The binder, a nanobody, covers a mostly helical surface of a YozE SAM-like domain-containing protein from Bacillaceae. Two helices and the loop between them present aromatic and aliphatic side chains, bordered by serines and glutamates. Every effect on binding described here is a computational prediction rather than a measurement, as is every structure.

Target sequence: MTFKQWILQYINEDSPIGDLARDNKVDPKFPDSNSYEELYSYLFSQNASHLCLQSFEKAWQLYKSTATNA

Starting nanobody: QVQLQESGGGLVQAGGSLRLSCTASGRTSSILIMGWFRQAPGKEREFVATVLWKSGSTDYADSVKGRFTISRDNAKNTVYLQMNSLKPEDTAVYYCAALAYDPSSDYYYSKYWGQGTQVTVSS

Predicted starting complex, target first:
Amino acid sequence: MTFKQWILQYINEDSPIGDLARDNKVDPKFPDSNSYEELYSYLFSQNASHLCLQSFEKAWQLYKSTATNA
Amino acid sequence: QVQLQESGGGLVQAGGSLRLSCTASGRTSSILIMGWFRQAPGKEREFVATVLWKSGSTDYADSVKGRFTISRDNAKNTVYLQMNSLKPEDTAVYYCAALAYDPSSDYYYSKYWGQGTQVTVSS
Repeated sequence: MTFKQWILQYINEDSPIGDLARDNKVDPKFPDSNSYEELYSYLFSQNASHLCLQSFEKAWQLYKSTATNA
Repeated sequence: QVQLQESGGGLVQAGGSLRLSCTASGRTSSILIMGWFRQAPGKEREFVATVLWKSGSTDYADSVKGRFTISRDNAKNTVYLQMNSLKPEDTAVYYCAALAYDPSSDYYYSKYWGQGTQVTVSS
């Protein structure tokens, strides 16, 4: 399960992770990838805010700790 | 802290070339990516090109692909943007940007911006 697929479980949360999930769902160019570097590079190219990047880091740590995709 | 200094902007005729430079100073060891954005009057700042600092892997906006080349010199902490076949549509303020990892920050990442350099392409 990729990060893109995994984060969709948070689509209804009123939280920064939920905001990231909703942005992910509506953005067909969001990478369907398990590469941490590809994901942060994409967000940087979209001029993501510090809050967005912070939300990504927190979500990534949670994904890494709970996902079995490795 | 990372400080970014751009140079190389100016006025050029359509079809011409310019080379932009951006030098990073300060705590440069944590830099993950450097790149260029641009902003034309009345428009949002848009992505131009990036280079991953360690691997050297590059990416470009579709509007500049084949005309612009980003490169880096890790020893000088410098990124370059070679702009060829310039068009009036390329007229903008060009900003150097860097992303650095900072796990001690509340944000985990720090974005840094240069002051910008004007590129004007006349017909």

Numbering is sequential along each chain and follows no antibody scheme. At the start, the target's Phe44 is surrounded by binder residues from the framework (Phe37) and from all three variable loops: CDR1 (Ile33), CDR2 (Thr50) and CDR3 (Ala97, Leu99, Lys111). Each mutant is made from, and compared with, the best binder so far, called the reference.

## Mutant 1

In L32R+L52F+Y109W+S110R, the best-connected residue replaced is Tyr109, which hydrogen-bonds to target Tyr36 and Glu57. Binder Leu32 rests on target Tyr40, while Leu52 and Ser110 only graze the target. The computed result is much weaker binding, so the reference stays. No reliable pose emerges. All four side chains grow, which suggests crowding, but none can be singled out.

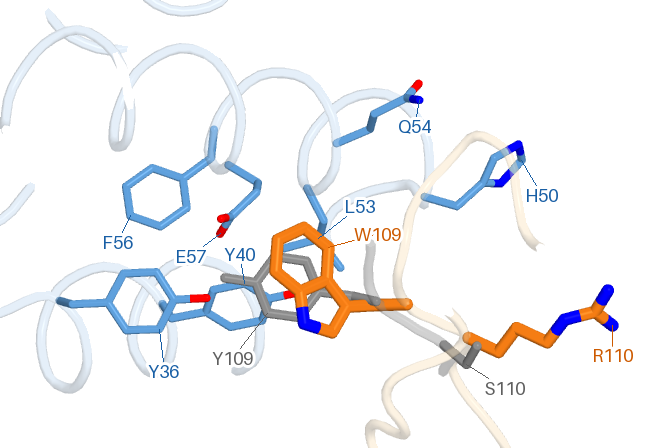
Y109W and S110R near target Tyr36, His50 and Glu57, with old side chains gray, new ones orange and target residues blue. In every panel, a dashed line is a polar contact in that particular model; some don't hold up in repeat predictions, and the text doesn't count them.

## Mutant 2

L52I moves the branch point of a CDR2 side chain that skims target Tyr40 and Ser41. Introducing it increases predicted affinity, and this mutant becomes the reference.

Ile52 now packs against target Glu37, Glu38 and Ser41. Binder Thr50 gains a hydrogen bond to that serine, and binder Ile33 and Tyr109 reach target Tyr40, although Tyr109 gives up its hydrogen bonds. Branching nearer the backbone probably seats CDR2 more snugly on the helix.

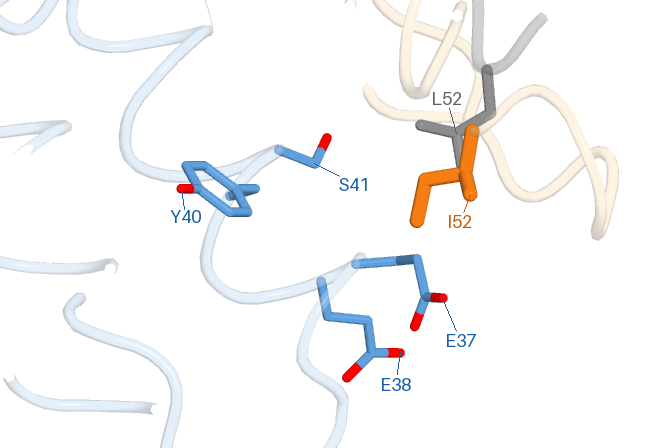
L52I beside target Glu37, Glu38, Tyr40 and Ser41.

## Mutant 3

M34I+G35R+L99M+Y108W alters two CDR1 residues at the fringe of target Phe44, along with Leu99, on target Tyr40 and Phe44, and Tyr108, on target Glu57. The predicted complex is far looser than with the reference, and its geometry is uncertain. A long, charged arginine may not fit where the binder had glycine, though the other mutations could contribute.

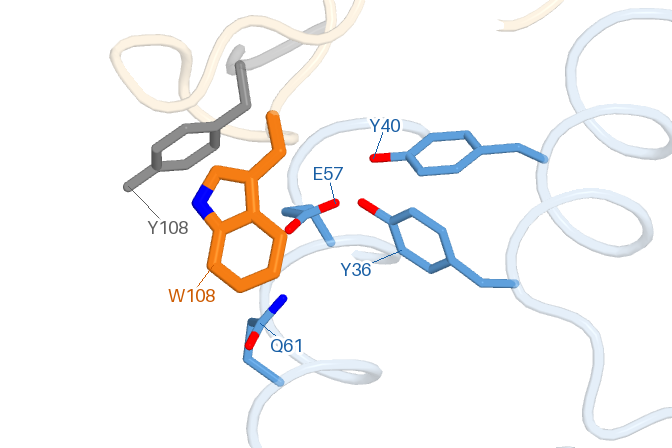
Y108W laid onto the reference pose, near target Tyr36, Tyr40 and Glu57.

## Mutant 4

L32I+G35N+A98V+Y109L changes Leu32 and Tyr109, which share target Tyr40, and Gly35 and Ala98, which lightly touch target Phe44. According to the prediction, this mutant binds far worse than the reference and cannot be placed with confidence. Enlarging two small residues may disturb the nanobody's own packing, and Leu109 offers no ring to the target's tyrosines.

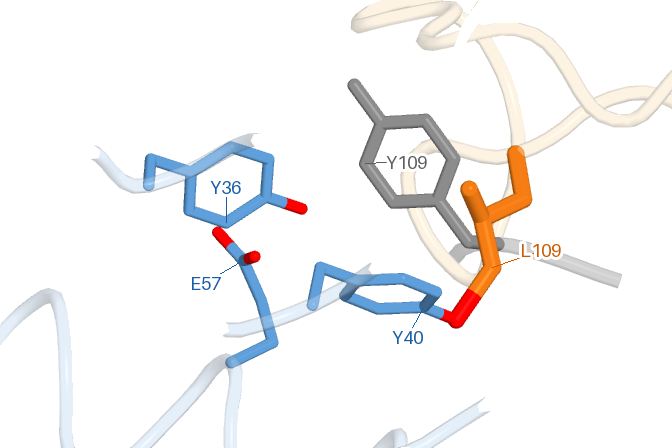
Y109L with target Tyr36, Tyr40 and Glu57.

## Mutant 5

L32F+Y107I adds a ring in CDR1, where Leu32 meets target Tyr40, and removes one in CDR3, where Tyr107 meets target His50 and Gln54. Against the reference, it loses on predicted affinity.

Yet Phe32 extends to target Tyr36 and Glu37, Ile107 reaches target Leu53, and binder Asp106 gains hydrogen bonds. Meanwhile binder Ile33 leaves target Tyr40, and binder Lys111 leaves target Leu53. The gains at the edge may come at the expense of central packing.

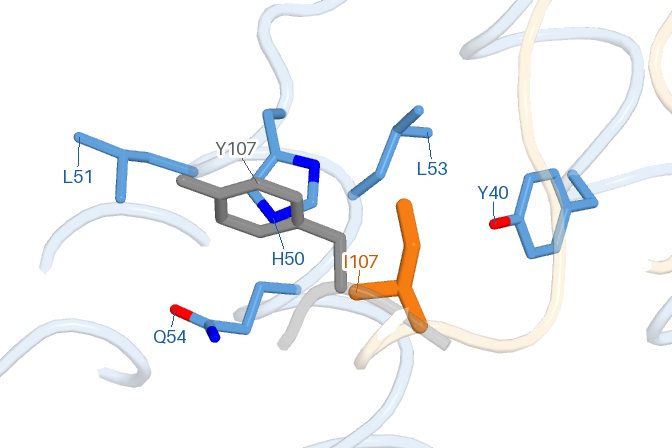
Y107I among target His50, Leu53 and Gln54.

## Mutant 6

Y101R+Y109F replaces two CDR3 tyrosines: Tyr101 has no lasting contact, and Tyr109 lies against target Tyr36 and Tyr40. The computation gives tighter binding, and both mutations enter the reference.

Phe109 stays on target Tyr40, so the hydroxyl appears dispensable here. Arg101 finds no steady partner, although its charge might suit the glutamates on this face. The contacts do not reveal which mutation helps.

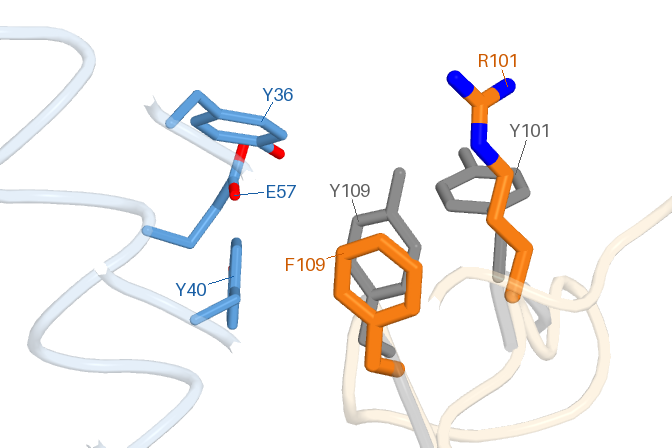
Y109F and Y101R with target Tyr36, Tyr40 and Glu57.

## Mutant 7

I33F+I52K+L99K+Y107I replaces three aliphatic residues that together cover target Glu37, Tyr40, Ser41 and Phe44, plus Tyr107, now without a stable contact. These mutations sharply decrease predicted affinity and leave no trustworthy pose. Burying a charge is costly, so lysine at binder position 99, facing aromatic rings, is one plausible cause.

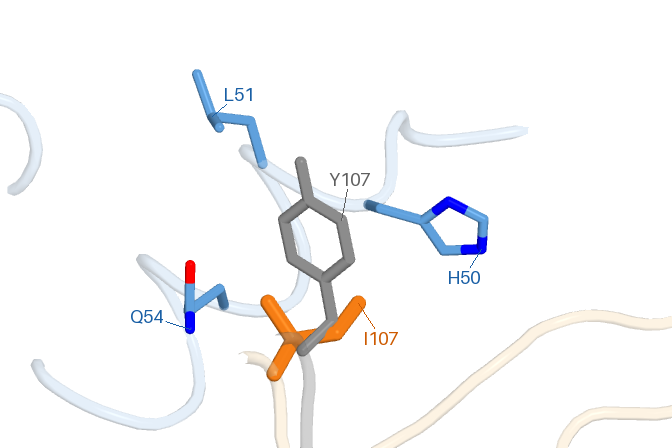
Y107I overlaid on the reference pose, near target His50, Leu51 and Gln54.

## Mutant 8

Y107L changes only that unengaged CDR3 tyrosine. The modelled complex is about as tight as with the reference, which is retained. Leu107 does touch target Glu57, but a hydrophobic side chain probably gains little from resting on a charged one.

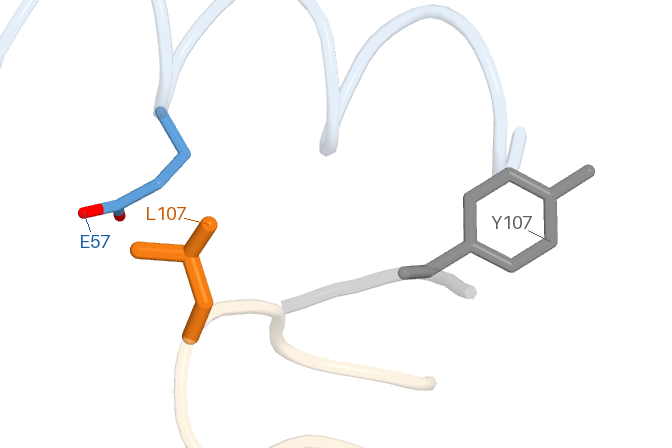
Y107L beside target Glu57, with the reference laid onto the new pose.

## Mutant 9

I52L+S105D+Y108G+K111I affects Ile52, on target Glu37 and Ser41, the unengaged Ser105, and Tyr108, on target Glu57. It also removes Lys111, which lies against target Phe44 and Leu53 and hydrogen-bonds to target Asn47 and the Ala48 backbone. The prediction has it binding far worse than the reference.

Binder Leu52 and Thr50 lose hold of target Ser41, Gly108 makes no steady contact, and Ile111 keeps only target Leu53. Undoing L52I and removing the Tyr108 ring are plausible costs, though neither is isolated here.

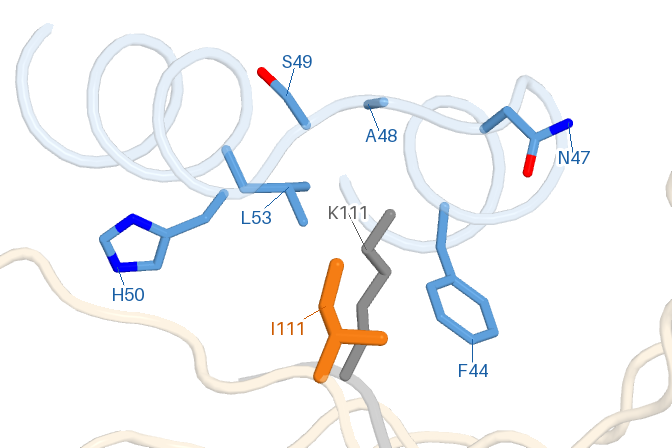
K111I with target Phe44, Asn47, Ala48 and Leu53.

## Mutant 10

S110F puts a large ring where a CDR3 serine just brushes target His50. It loses to the reference on predicted affinity. Phe110 packs against that histidine and binder Phe109 spreads further over the target, but binder Thr50 and Ile52 both release target Ser41. Extra bulk in CDR3 may tilt CDR2 away from its seat.

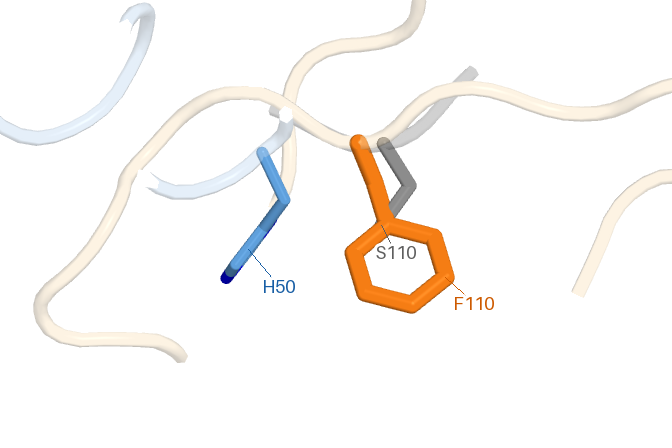
S110F next to target His50.

## Mutant 11

I33F+A97Y+F109V+K111H changes three residues that touch target Phe44, plus Phe109 on target Tyr40. Computed binding is much weaker, with no dependable pose. New rings at binder positions 33 and 97 could fill the space the target's phenylalanine needs, although the other two mutations may also matter.

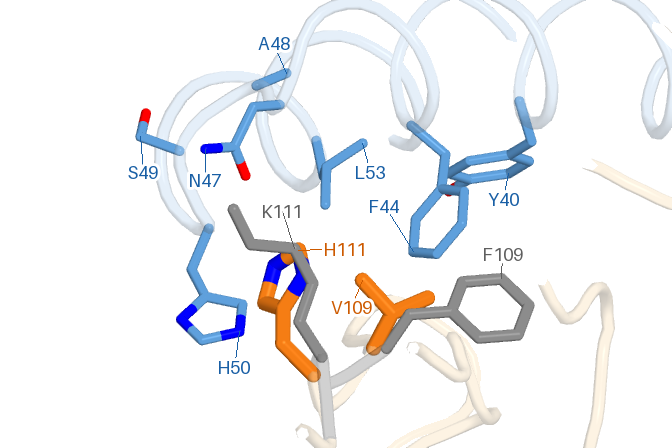
K111H and F109V laid onto the reference pose, near target Tyr40, Phe44 and Asn47.

## Mutant 12

T50Q lengthens a CDR2 residue that hydrogen-bonds to target Ser41 and touches target Phe44. Introducing it leaves predicted affinity essentially unchanged, and the reference keeps threonine. Gln50 bonds to the serine's backbone and still meets the phenylalanine, so it seems to do much the same job.

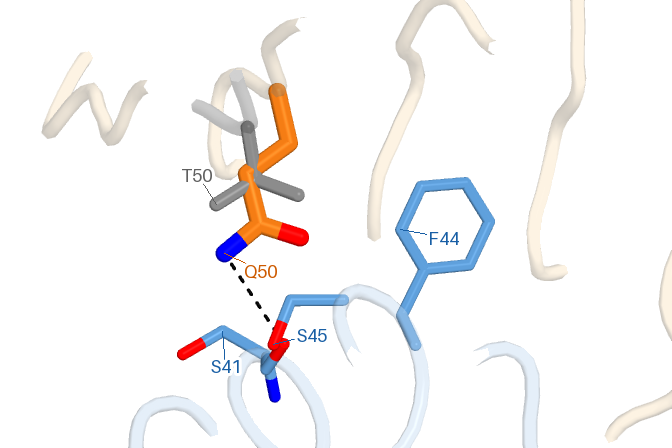
T50Q with target Ser41, Phe44 and Ser45.

## Mutant 13

S110A removes the hydroxyl from the serine at the edge of target His50. The predicted complex is about as tight as before, so the mutation is not kept. Ala110 makes the same glancing contact. Read alongside S110F, this suggests that small size matters more here than polarity.

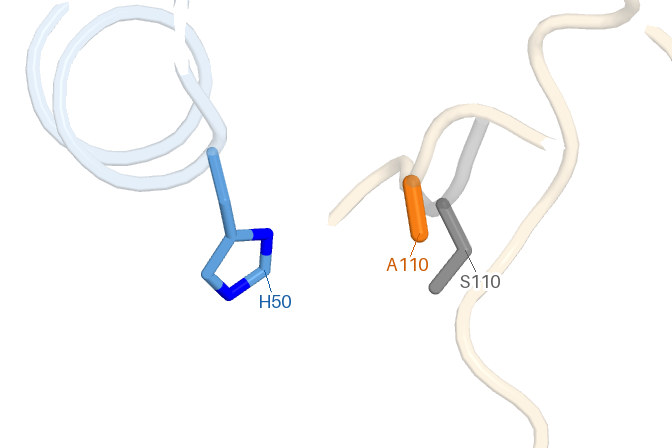
S110A next to target His50.

## Mutant 14

A97M+Y108R replaces Ala97, which touches target Phe44, and Tyr108, which leans on target Glu57. By prediction, it binds far worse than the reference, and no clear pose is found. Arginine might seem a natural partner for glutamate, but any such benefit may be outweighed by losing the ring or by methionine crowding target Phe44.

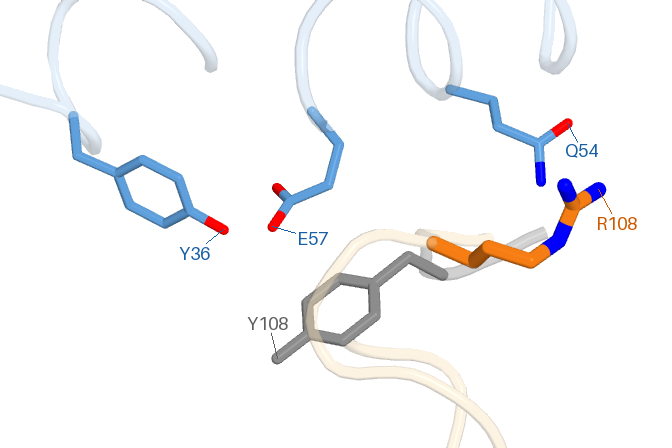
Y108R overlaid on the reference pose, near target Tyr36, Gln54 and Glu57.

## Mutant 15

A97Y+Y107S changes the same alanine against target Phe44, together with the unengaged Tyr107. Against the reference, it loses heavily on predicted affinity and has no convincing placement. Since binder position 107 tolerates leucine, bulk at 97 is the likelier cause, though this remains an inference.

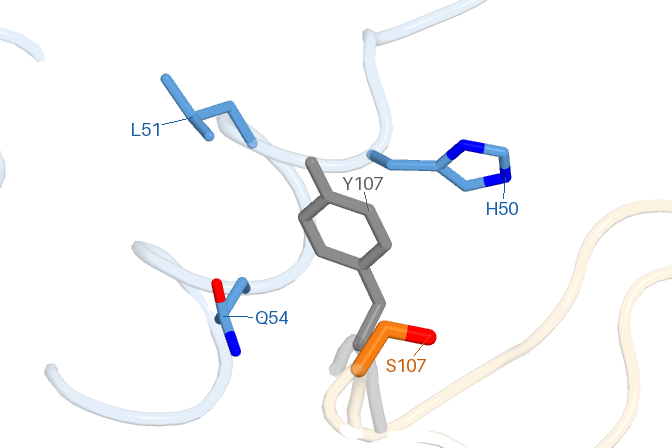
Y107S laid onto the reference pose, near target His50, Leu51 and Gln54.

## Mutant 16

I33V+S55K+D106G+K111I trims Ile33, on target Tyr40, Ser41 and Phe44, and replaces Lys111, which hydrogen-bonds to the target's loop. Binder Ser55 and Asp106 have no steady partners. Computed binding is tighter, and all four mutations join the reference.

Lys55, in CDR2, forms a salt bridge with target Glu37. Val33 retains target Ser41 and Phe44, while Ile111 packs against target Phe44, Asn47 and Leu53. Binder Arg101 gains a hydrogen bond to target Tyr36, and binder Thr50 loses its own to target Ser41. Adding a lysine and removing an aspartate probably suits this acidic surface, but no single mutation can take the credit. K111I also occurs in mutant 9, a reminder that a combination says little about any one member.

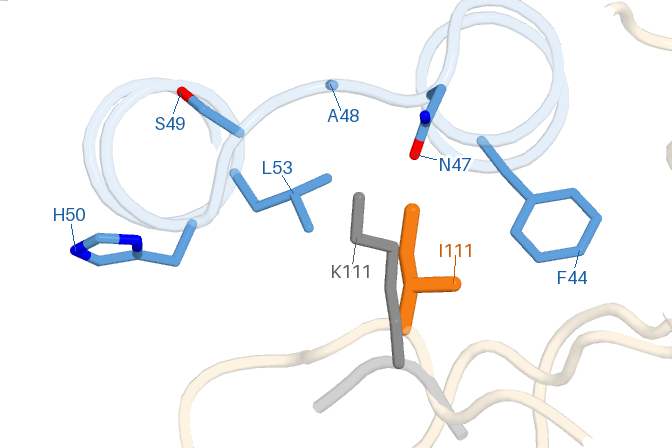
K111I among target Phe44, Asn47 and Leu53.

## Mutant 17

M34V+T50L+I52H+Y108W alters Met34, which skims target Phe44, and Thr50, which rests on it. It also changes Ile52, on target Glu37 and Ser41, and Tyr108, now along target Gln54, Glu57 and Lys58. The complex is predicted to be far looser than with the reference.

His52 hydrogen-bonds to target Ser41 but loses the isoleucine's packing, Trp108 misses target Lys58, and binder Leu32 leaves target Tyr40. Poorer fit on both helices may explain the result.

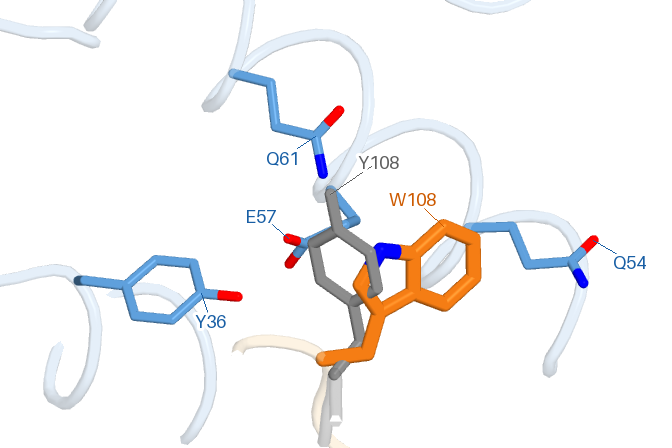
Y108W near target Gln54 and Glu57, with the reference laid onto the new pose.

## Mutant 18

G35V+L99V+R101W+Y108W changes Gly35, close to target Phe44, and Leu99, which spans target Tyr40, Phe44 and Leu53. It also replaces Arg101, bonded to target Tyr36, and Tyr108, on the helix carrying target Glu57. According to the prediction, it binds far worse than the reference, without a reliable pose. Valine may be too large at binder position 35 and too short at 99, but the tryptophans cannot be excluded.

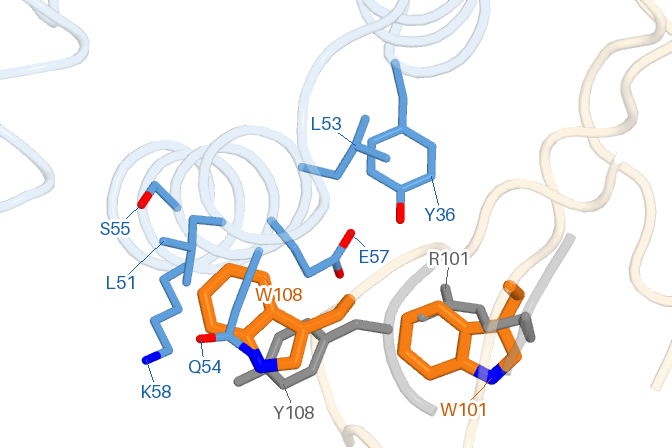
Y108W and R101W overlaid on the reference pose, near target Tyr36, Gln54, Glu57 and Lys58.

## The resulting design

The best design is mutant 16, which carries I33V+L52I+S55K+Y101R+D106G+Y109F+K111I relative to the start. It is predicted to bind far better than the starting nanobody, with moderate confidence in the modelled interface.

Final nanobody: QVQLQESGGGLVQAGGSLRLSCTASGRTSSILVMGWFRQAPGKEREFVATVIWKKGSTDYADSVKGRFTISRDNAKNTVYLQMNSLKPEDTAVYYCAALARDPSSGYYFSIYWGQGTQVTVSS

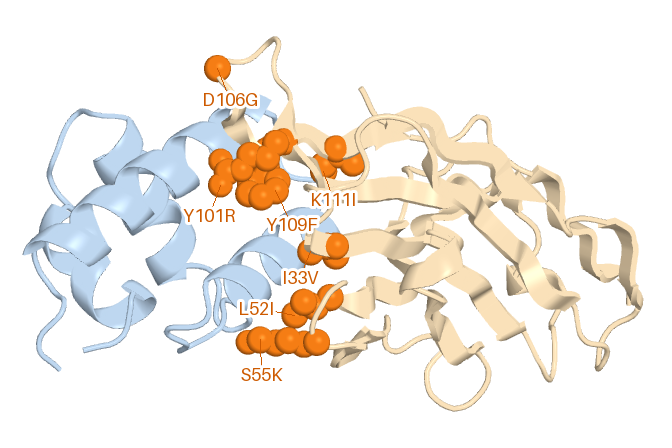
The whole final complex, with the target pale blue, the binder pale orange and side chains that differ from the start as orange spheres.

The predictions favor a largely hydrophobic cradle for target Phe44, built from binder Val33, Phe37, Thr50, Ala97, Leu99 and Ile111, with framework Phe47 and Trp113 covering target Ser45 and Asn47. Around it they favor isoleucine over leucine at binder position 52, Leu32 and Phe109 against target Tyr40, and Tyr108 along the helix bearing target Glu57. Positive residues at the rim, Lys55 toward target Glu37 and Arg101 toward target Tyr36, belong to favorable combinations, though neither is tested alone.

The binder tolerates glutamine at 50, leucine at 107 and alanine at 110 without predicted gain. Every mutant that enlarges Gly35 or Ala97, or replaces Leu99 or Tyr108, fares much worse, always alongside other mutations. The predictions therefore favor keeping binder positions 35, 97 and 110 small, keeping position 99 a leucine, and avoiding new contacts at the edge that cost packing on the helix carrying target Tyr40, Ser41 and Phe44.